An aspartate on a short helix, with more aspartates on either side of it, marks the site where a nanobody meets its target, a DUF2187 domain-containing protein from Lactobacillales. All the structures and binding outcomes described here come from computational prediction, and none has been measured.

Target sequence: MVRVFDYEKWQFKKIRVFLNDGTSTVGELLSIDDVADNDVDDALVLDVDGNPNIGRPIYQKDIKSIELAD

Starting nanobody: QVQLVESGGGLVQAGDSLRLSCAASGRTRSTNPMGWFRQALGKEREFVAVIYRSGGKAYYTDSVKGRFTISRDNAKNTVYLQMNSLKPEDTAVYYCARPRGLSPFLLYDPNSYYYWGQGTQVTVSS

Numbering runs sequentially along each chain. Target residues are labelled as such, and all others belong to the binder.

That aspartate is target D37. In the starting model, T28 and S30 of CDR1, the first binding loop, hydrogen-bond to it, while R98 of CDR3 forms a salt bridge with it. CDR2 rests against target F12 and L30, and a later stretch of CDR3 pairs its backbone with target N53 and G55. Each mutant is made from, and compared with, the working design, meaning the best one so far.

The first mutant carries L102N in CDR3, where the leucine only grazes target D33, N38 and V45. Predicted binding is improved, and the substitution is kept. The asparagine settles against target N38, so a small polar amide probably suits this polar edge better than a hydrocarbon does.

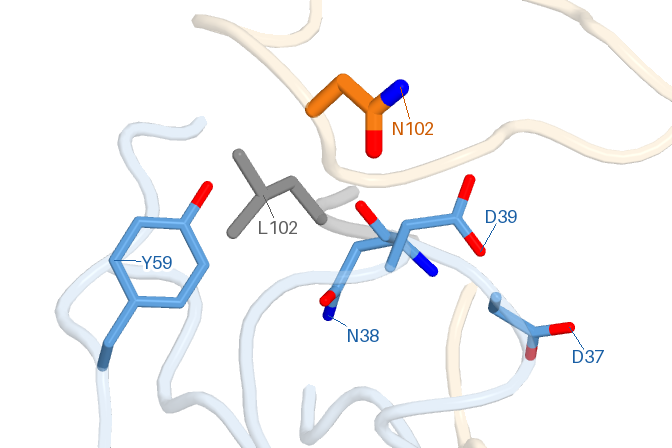
L102N near target D37, N38, D39 and Y59, with the old binder overlaid on the new pose, the old side chain gray, the new one orange and target residues blue. Each close-up shows one of several predicted models, with close polar atoms joined by dashes; the text goes by what most predictions agree on, which may be fewer bonds.

G55E and F105W come together. Binder G55, in CDR2, has no lasting contact, while F105, in CDR3, lies against target G55 and shares a backbone hydrogen bond with it. This mutant is a better predicted binder, and both substitutions carry forward. The tryptophan keeps those contacts and also reaches target V45, whereas E55 finds no partner. The larger ring plausibly covers more nonpolar surface, though the two effects cannot be separated.

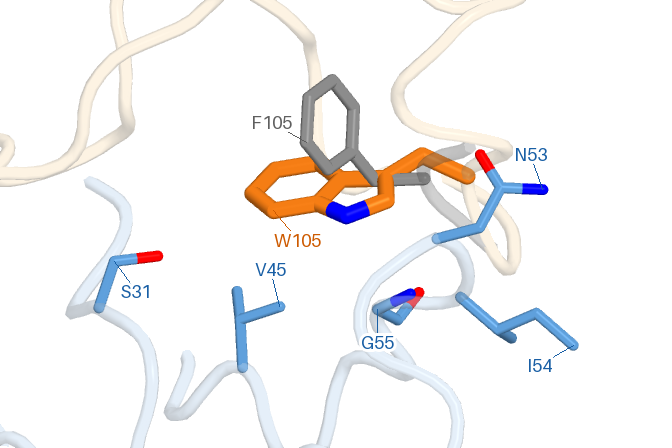
F105W with target S31, V45, N53, I54 and G55.

P104G and Y108G remove two CDR3 rings, which rest on target P57 and N53 respectively. Predicted binding is greatly reduced. G104 only brushes target G55 and P57, and G108 makes no lasting contact. Lost packing and a floppier loop are both likely costs, since glycine gives the backbone freedom that it must surrender on binding.

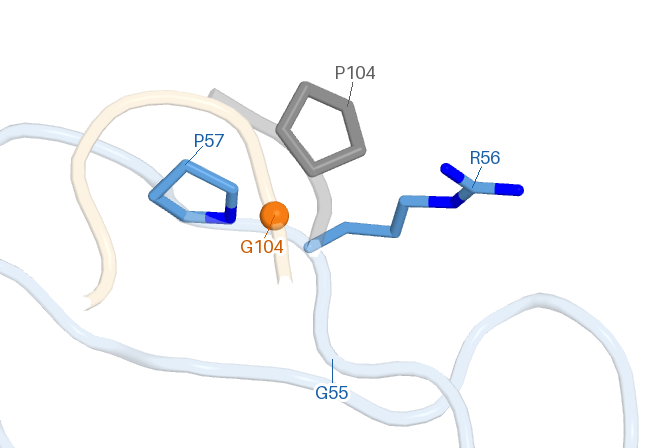
P104G with target G55, R56 and P57.

K57R replaces a CDR2 lysine that leans on target F12 and forms a salt bridge with target E28. The result is a poorer predicted binder, and the working design stands. Arginine makes both of the same contacts, so the local chemistry does not explain the drop. Several CDR1 contacts also shift, with no clear link to the outcome.

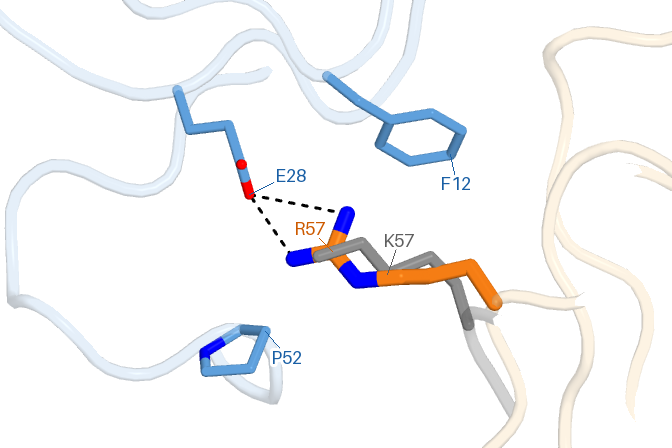
K57R with target F12, E28 and P52.

The next mutant combines S103N and Y114R in CDR3. The serine skims target G55, P57 and Y59, and the tyrosine has no regular partner. Predicted binding is reduced. N103 remains peripheral, while R114 lies against target D37, hydrogen-bonds to its backbone and forms a salt bridge with target D39. CDR1 trades some contacts for others, and it is unclear why the arginine's gains do not pay off here.

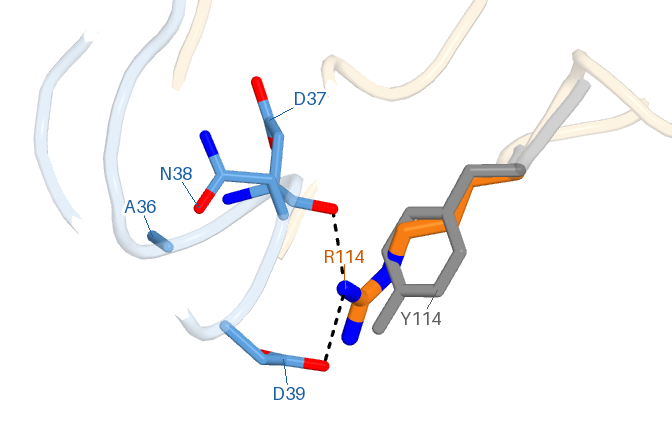
Y114R with target A36, D37, N38 and D39.

R100Y and W105I alter two parts of CDR3. The arginine bonds to the backbone of target N38 and pairs with target D39, and the tryptophan covers target V45 and G55. This is a far poorer predicted binder, with no reliable placement on the target. Losing a positive charge beside the aspartates, losing the broad ring, or both could be responsible.

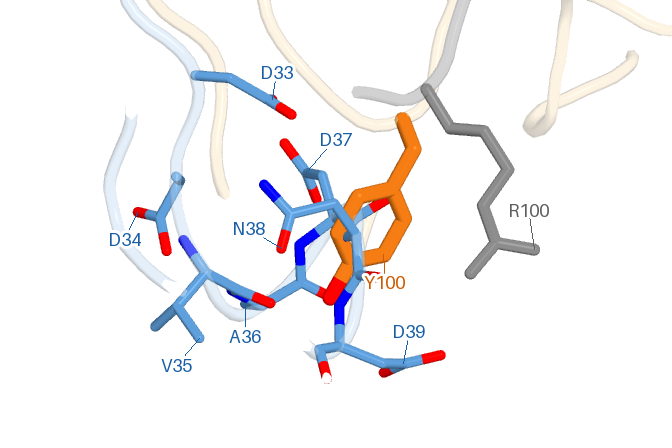
R100Y overlaid on the earlier design's pose, with target D33 through D39.

S30L changes a CDR1 serine that hydrogen-bonds to target D33. Predicted binding is sharply reduced, and the modelled complex is too uncertain to read contacts from. Leucine may simply be too bulky and greasy for a position so close to the target's carboxylates.

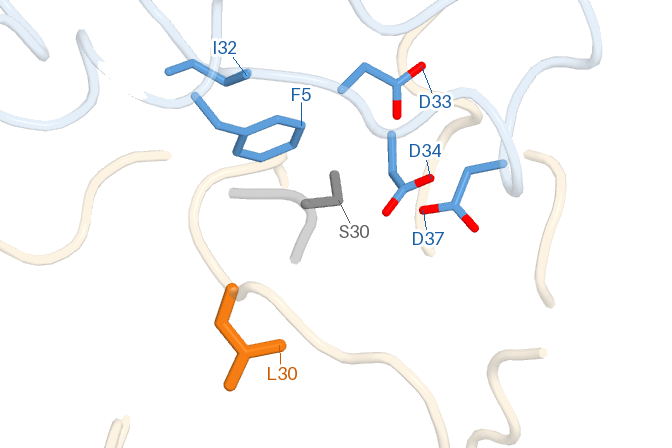
S30L overlaid on the earlier design's pose, with target F5, I32, D33, D34 and D37.

G101A and N102G are neighbours in CDR3. The glycine's backbone hydrogen-bonds to target D33 and Y59, while the asparagine rests on target N38 and bonds through its backbone to target Y59. Together they give a much poorer predicted binder, and the pair is dropped. A101 keeps the bond to target D33 and packs against it, but G102 only grazes target P57 and Y59. Losing the packing on target N38 and both bonds to target Y59 may loosen this turn.

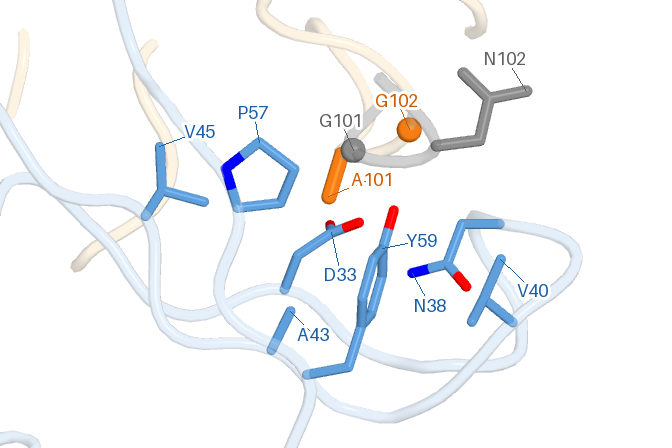
G101A and N102G with target D33, N38, V45, P57 and Y59.

W105L, made alone, replaces the ring that spans target V45 and G55. Predicted binding is greatly reduced. Leucine retains the backbone bond and the packing at target G55 but no longer reaches target V45. This suggests that hydrophobicity is not enough here, and that the breadth of the aromatic ring matters.

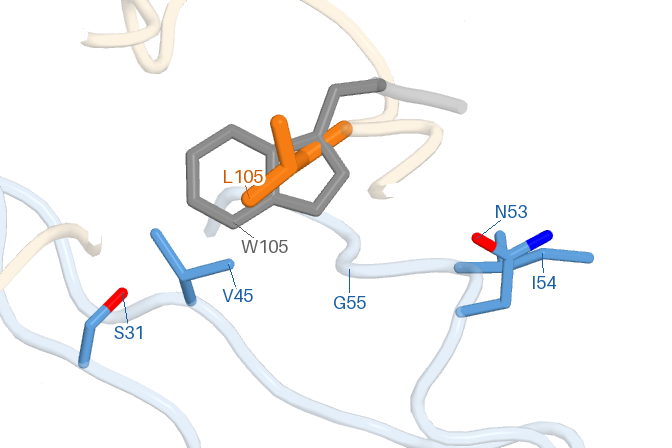
W105L with target S31, V45, N53, I54 and G55.

In CDR2, Y52L exchanges a tyrosine that sits against target F12 and L30. The mutant is a far poorer predicted binder and cannot be placed with confidence. A flat ring probably fits against the target's phenylalanine in a way that a short, branched side chain cannot.

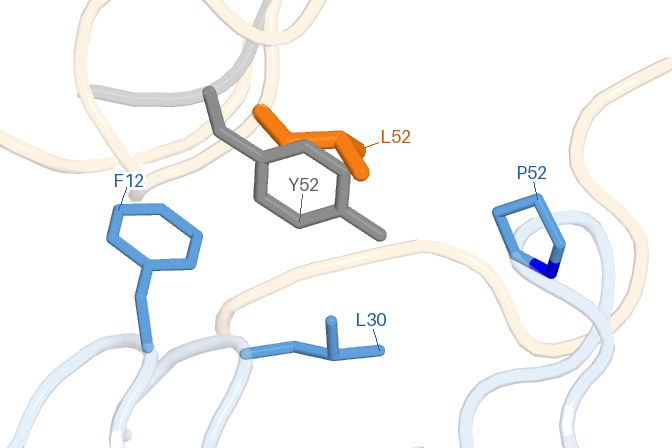
Y52L overlaid on the earlier design's pose, with target F12, L30 and P52.

K57A shortens the lysine that touches target F12 and pairs with target E28. Predicted binding is reduced. Alanine reaches neither residue, and a new hydrogen bond from Y52 to the backbone of target P52 apparently does not compensate. The position seems to benefit from a long chain with a positive tip.

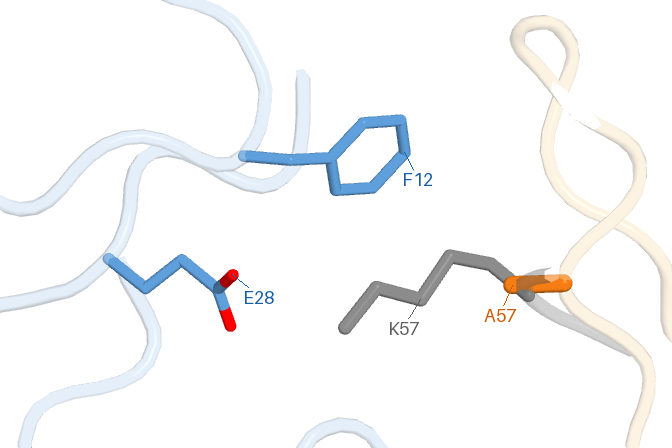
K57A with target F12 and E28.

G101A now appears alone, at the glycine whose backbone bonds to target D33 and Y59. It yields a better predicted binder, which becomes the working design. Alanine preserves both bonds and packs against target D33 and P57, as if its methyl group fills a small gap. CDR1 also rearranges: R27 and R29 gain salt bridges with target D37 and E8, while R29 lets go of target D42 and S30 of target D33. The comparison points to N102G as the costly half of the earlier pair.

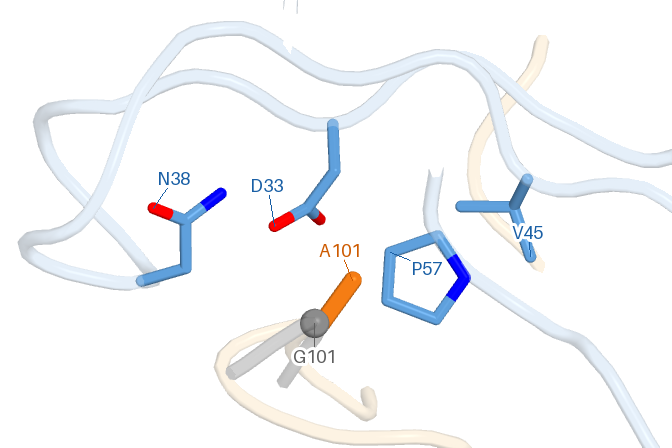
G101A with target D33, N38, V45 and P57.

Y52T and N102D change the tyrosine on target F12 and L30 and the asparagine that contacts target N38 and Y59. Predicted binding is severely reduced, and no dependable pose emerges. Threonine lacks the ring, and aspartate brings negative charge toward an acidic surface. Either could account for the result.

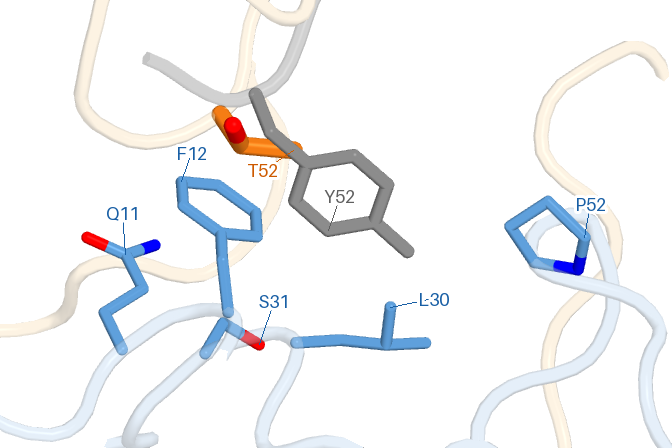
Y52T with target Q11, F12, L30, S31 and P52.

Y52D and Y108D replace two tyrosines, the first lying on target F12 and L30 and the second on target N53. This mutant is a much poorer predicted binder. D52 still touches target F12 but loses target L30, and D108 hardly reaches target N53. Small charged groups are probably weak substitutes for ring packing, especially against an acidic protein.

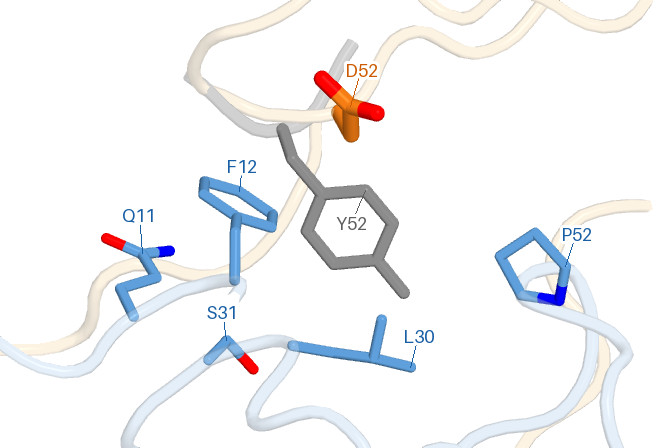
Y52D with target Q11, F12, L30, S31 and P52.

L107Y alters a CDR3 leucine that rests on target N53 and pairs with it backbone to backbone. Predicted binding is greatly reduced. Yet tyrosine keeps both contacts and adds a hydrogen bond to the same residue, while CDR1 swaps some partners. These contacts do not explain so large a loss, a reminder that an extra hydrogen bond need not mean a better design.

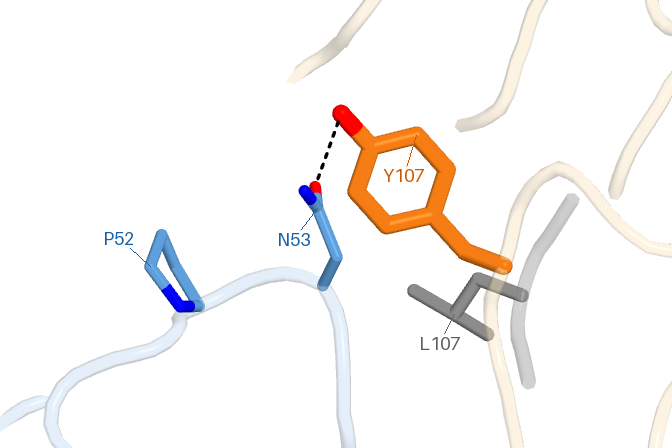
L107Y with target P52 and N53.

S30H is paired with A101V. The serine has no lasting contact in the working design, while the alanine packs against target D33 and P57 and bonds through its backbone to target D33 and Y59. The pair makes a far poorer predicted binder. H30 finds no partner, and V101 adds contact with target V45 but loses both backbone bonds. Valine may overfill the gap, although the histidine could contribute, given the earlier result with leucine at position 30.

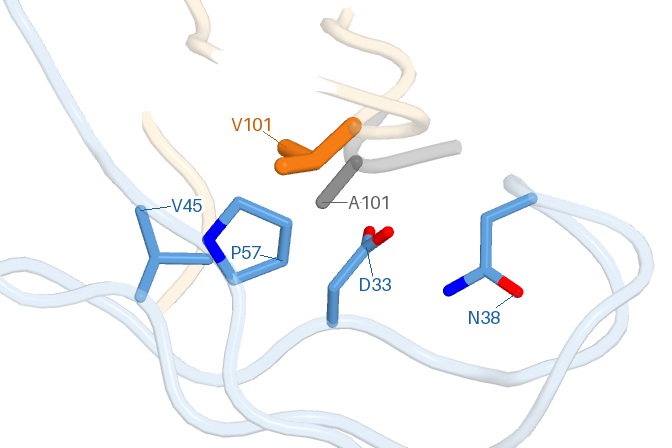
A101V with target D33, N38, V45 and P57.

N32Y changes a CDR1 asparagine that hydrogen-bonds to the backbone of target I32, and the accompanying Y59N changes the binder's CDR2 tyrosine that lies on target P52. Predicted binding is sharply reduced, leaving the pose uncertain. Crowding at position 32 and loss of the ring against the proline are both plausible causes.

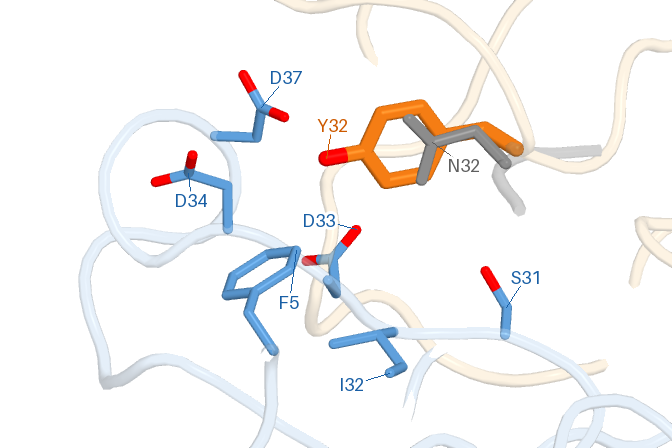
N32Y overlaid on the earlier design's pose, with target F5, S31, I32, D33, D34 and D37.

Another mutant carries R27N and S103D. The CDR1 arginine forms salt bridges with target D34 and D37 and touches target A36, and the serine skims target P57 and Y59. Predicted binding is essentially unchanged, so the working design stays. N27 loses the arginine's contacts, and D103 remains at the margin. New bonds from S30 to target D34 and D37 may make up the difference.

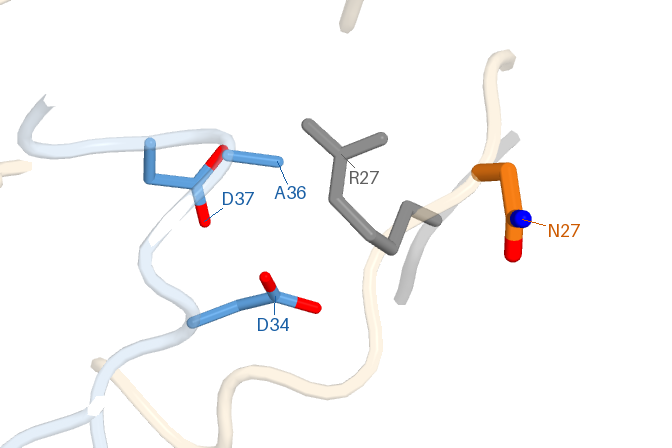
R27N with target D34, A36 and D37.

K57R and Y114R are combined, at the lysine that contacts target F12 and E28 and the tyrosine that has no regular partner. Predicted binding is improved, and both substitutions are kept. R57 retains the lysine's contacts. R114 packs against target D37, bonds to the backbone of target A36 and D37, and takes over the salt bridge with target D39 from R100. Those contacts offer a plausible reason, but neither substitution is isolated on this background. Each appeared in a poorer predicted binder before A101 was present, so their value seems to depend on context.

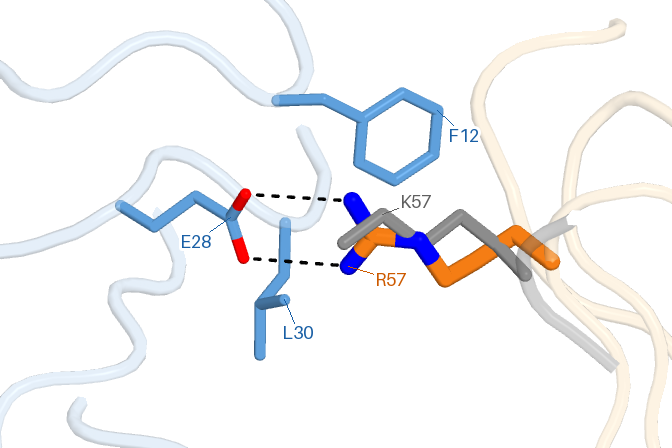
K57R with target F12, E28 and L30.

This mutant is the best design overall and a far better predicted binder than the start, with a confidently modelled interface. It carries G55E, K57R, G101A, L102N, F105W and Y114R.

Final sequence: QVQLVESGGGLVQAGDSLRLSCAASGRTRSTNPMGWFRQALGKEREFVAVIYRSEGRAYYTDSVKGRFTISRDNAKNTVYLQMNSLKPEDTAVYYCARPRANSPWLLYDPNSYRYWGQGTQVTVSS

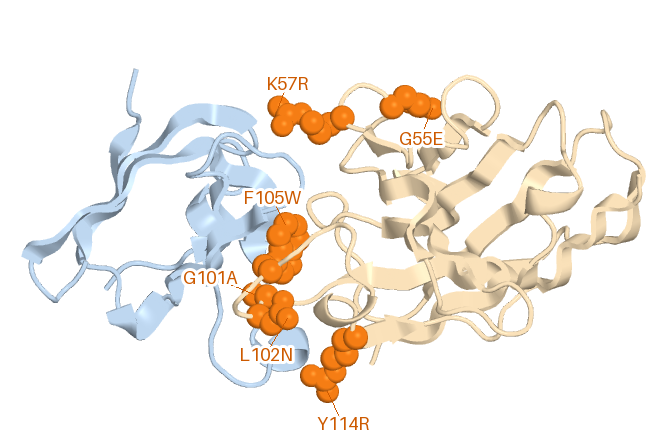
The whole final complex, with the target pale blue, the binder pale orange and the side chains that differ from the start as orange spheres.

Against this target, the predictions favor positive charge around the acidic stretch from target D33 to D39, supplied by R27, R29, R98, R100 and R114. Not every salt bridge is essential, since R27 can be replaced, alongside S103D, with little change. Where CDR3 lies close to that stretch, fit matters: alanine is favored at position 101 and asparagine at 102, with the backbone free to make its hydrogen bonds.

They also favor aromatic rings on the nonpolar patches, with Y52 on target F12 and L30 and W105 across target V45 and G55. Leucine is a poor replacement for either. Position 57 suits a long, positive side chain that spans target F12 and E28, with the choice of lysine or arginine depending on the rest of the design. Positions 105 and 107 pair their backbones with target G55 and N53, and 107 does much better as leucine than as tyrosine.

The changes to avoid are shrinking the rings at 52 and 105, adding bulk at 30 and putting glycine at 102. Evidence from paired substitutions, which is less certain, also argues against valine at 101, tyrosine at 32 and aspartate at 52, 102 or 108, and for keeping the binder's Y59, R100, P104 and Y108.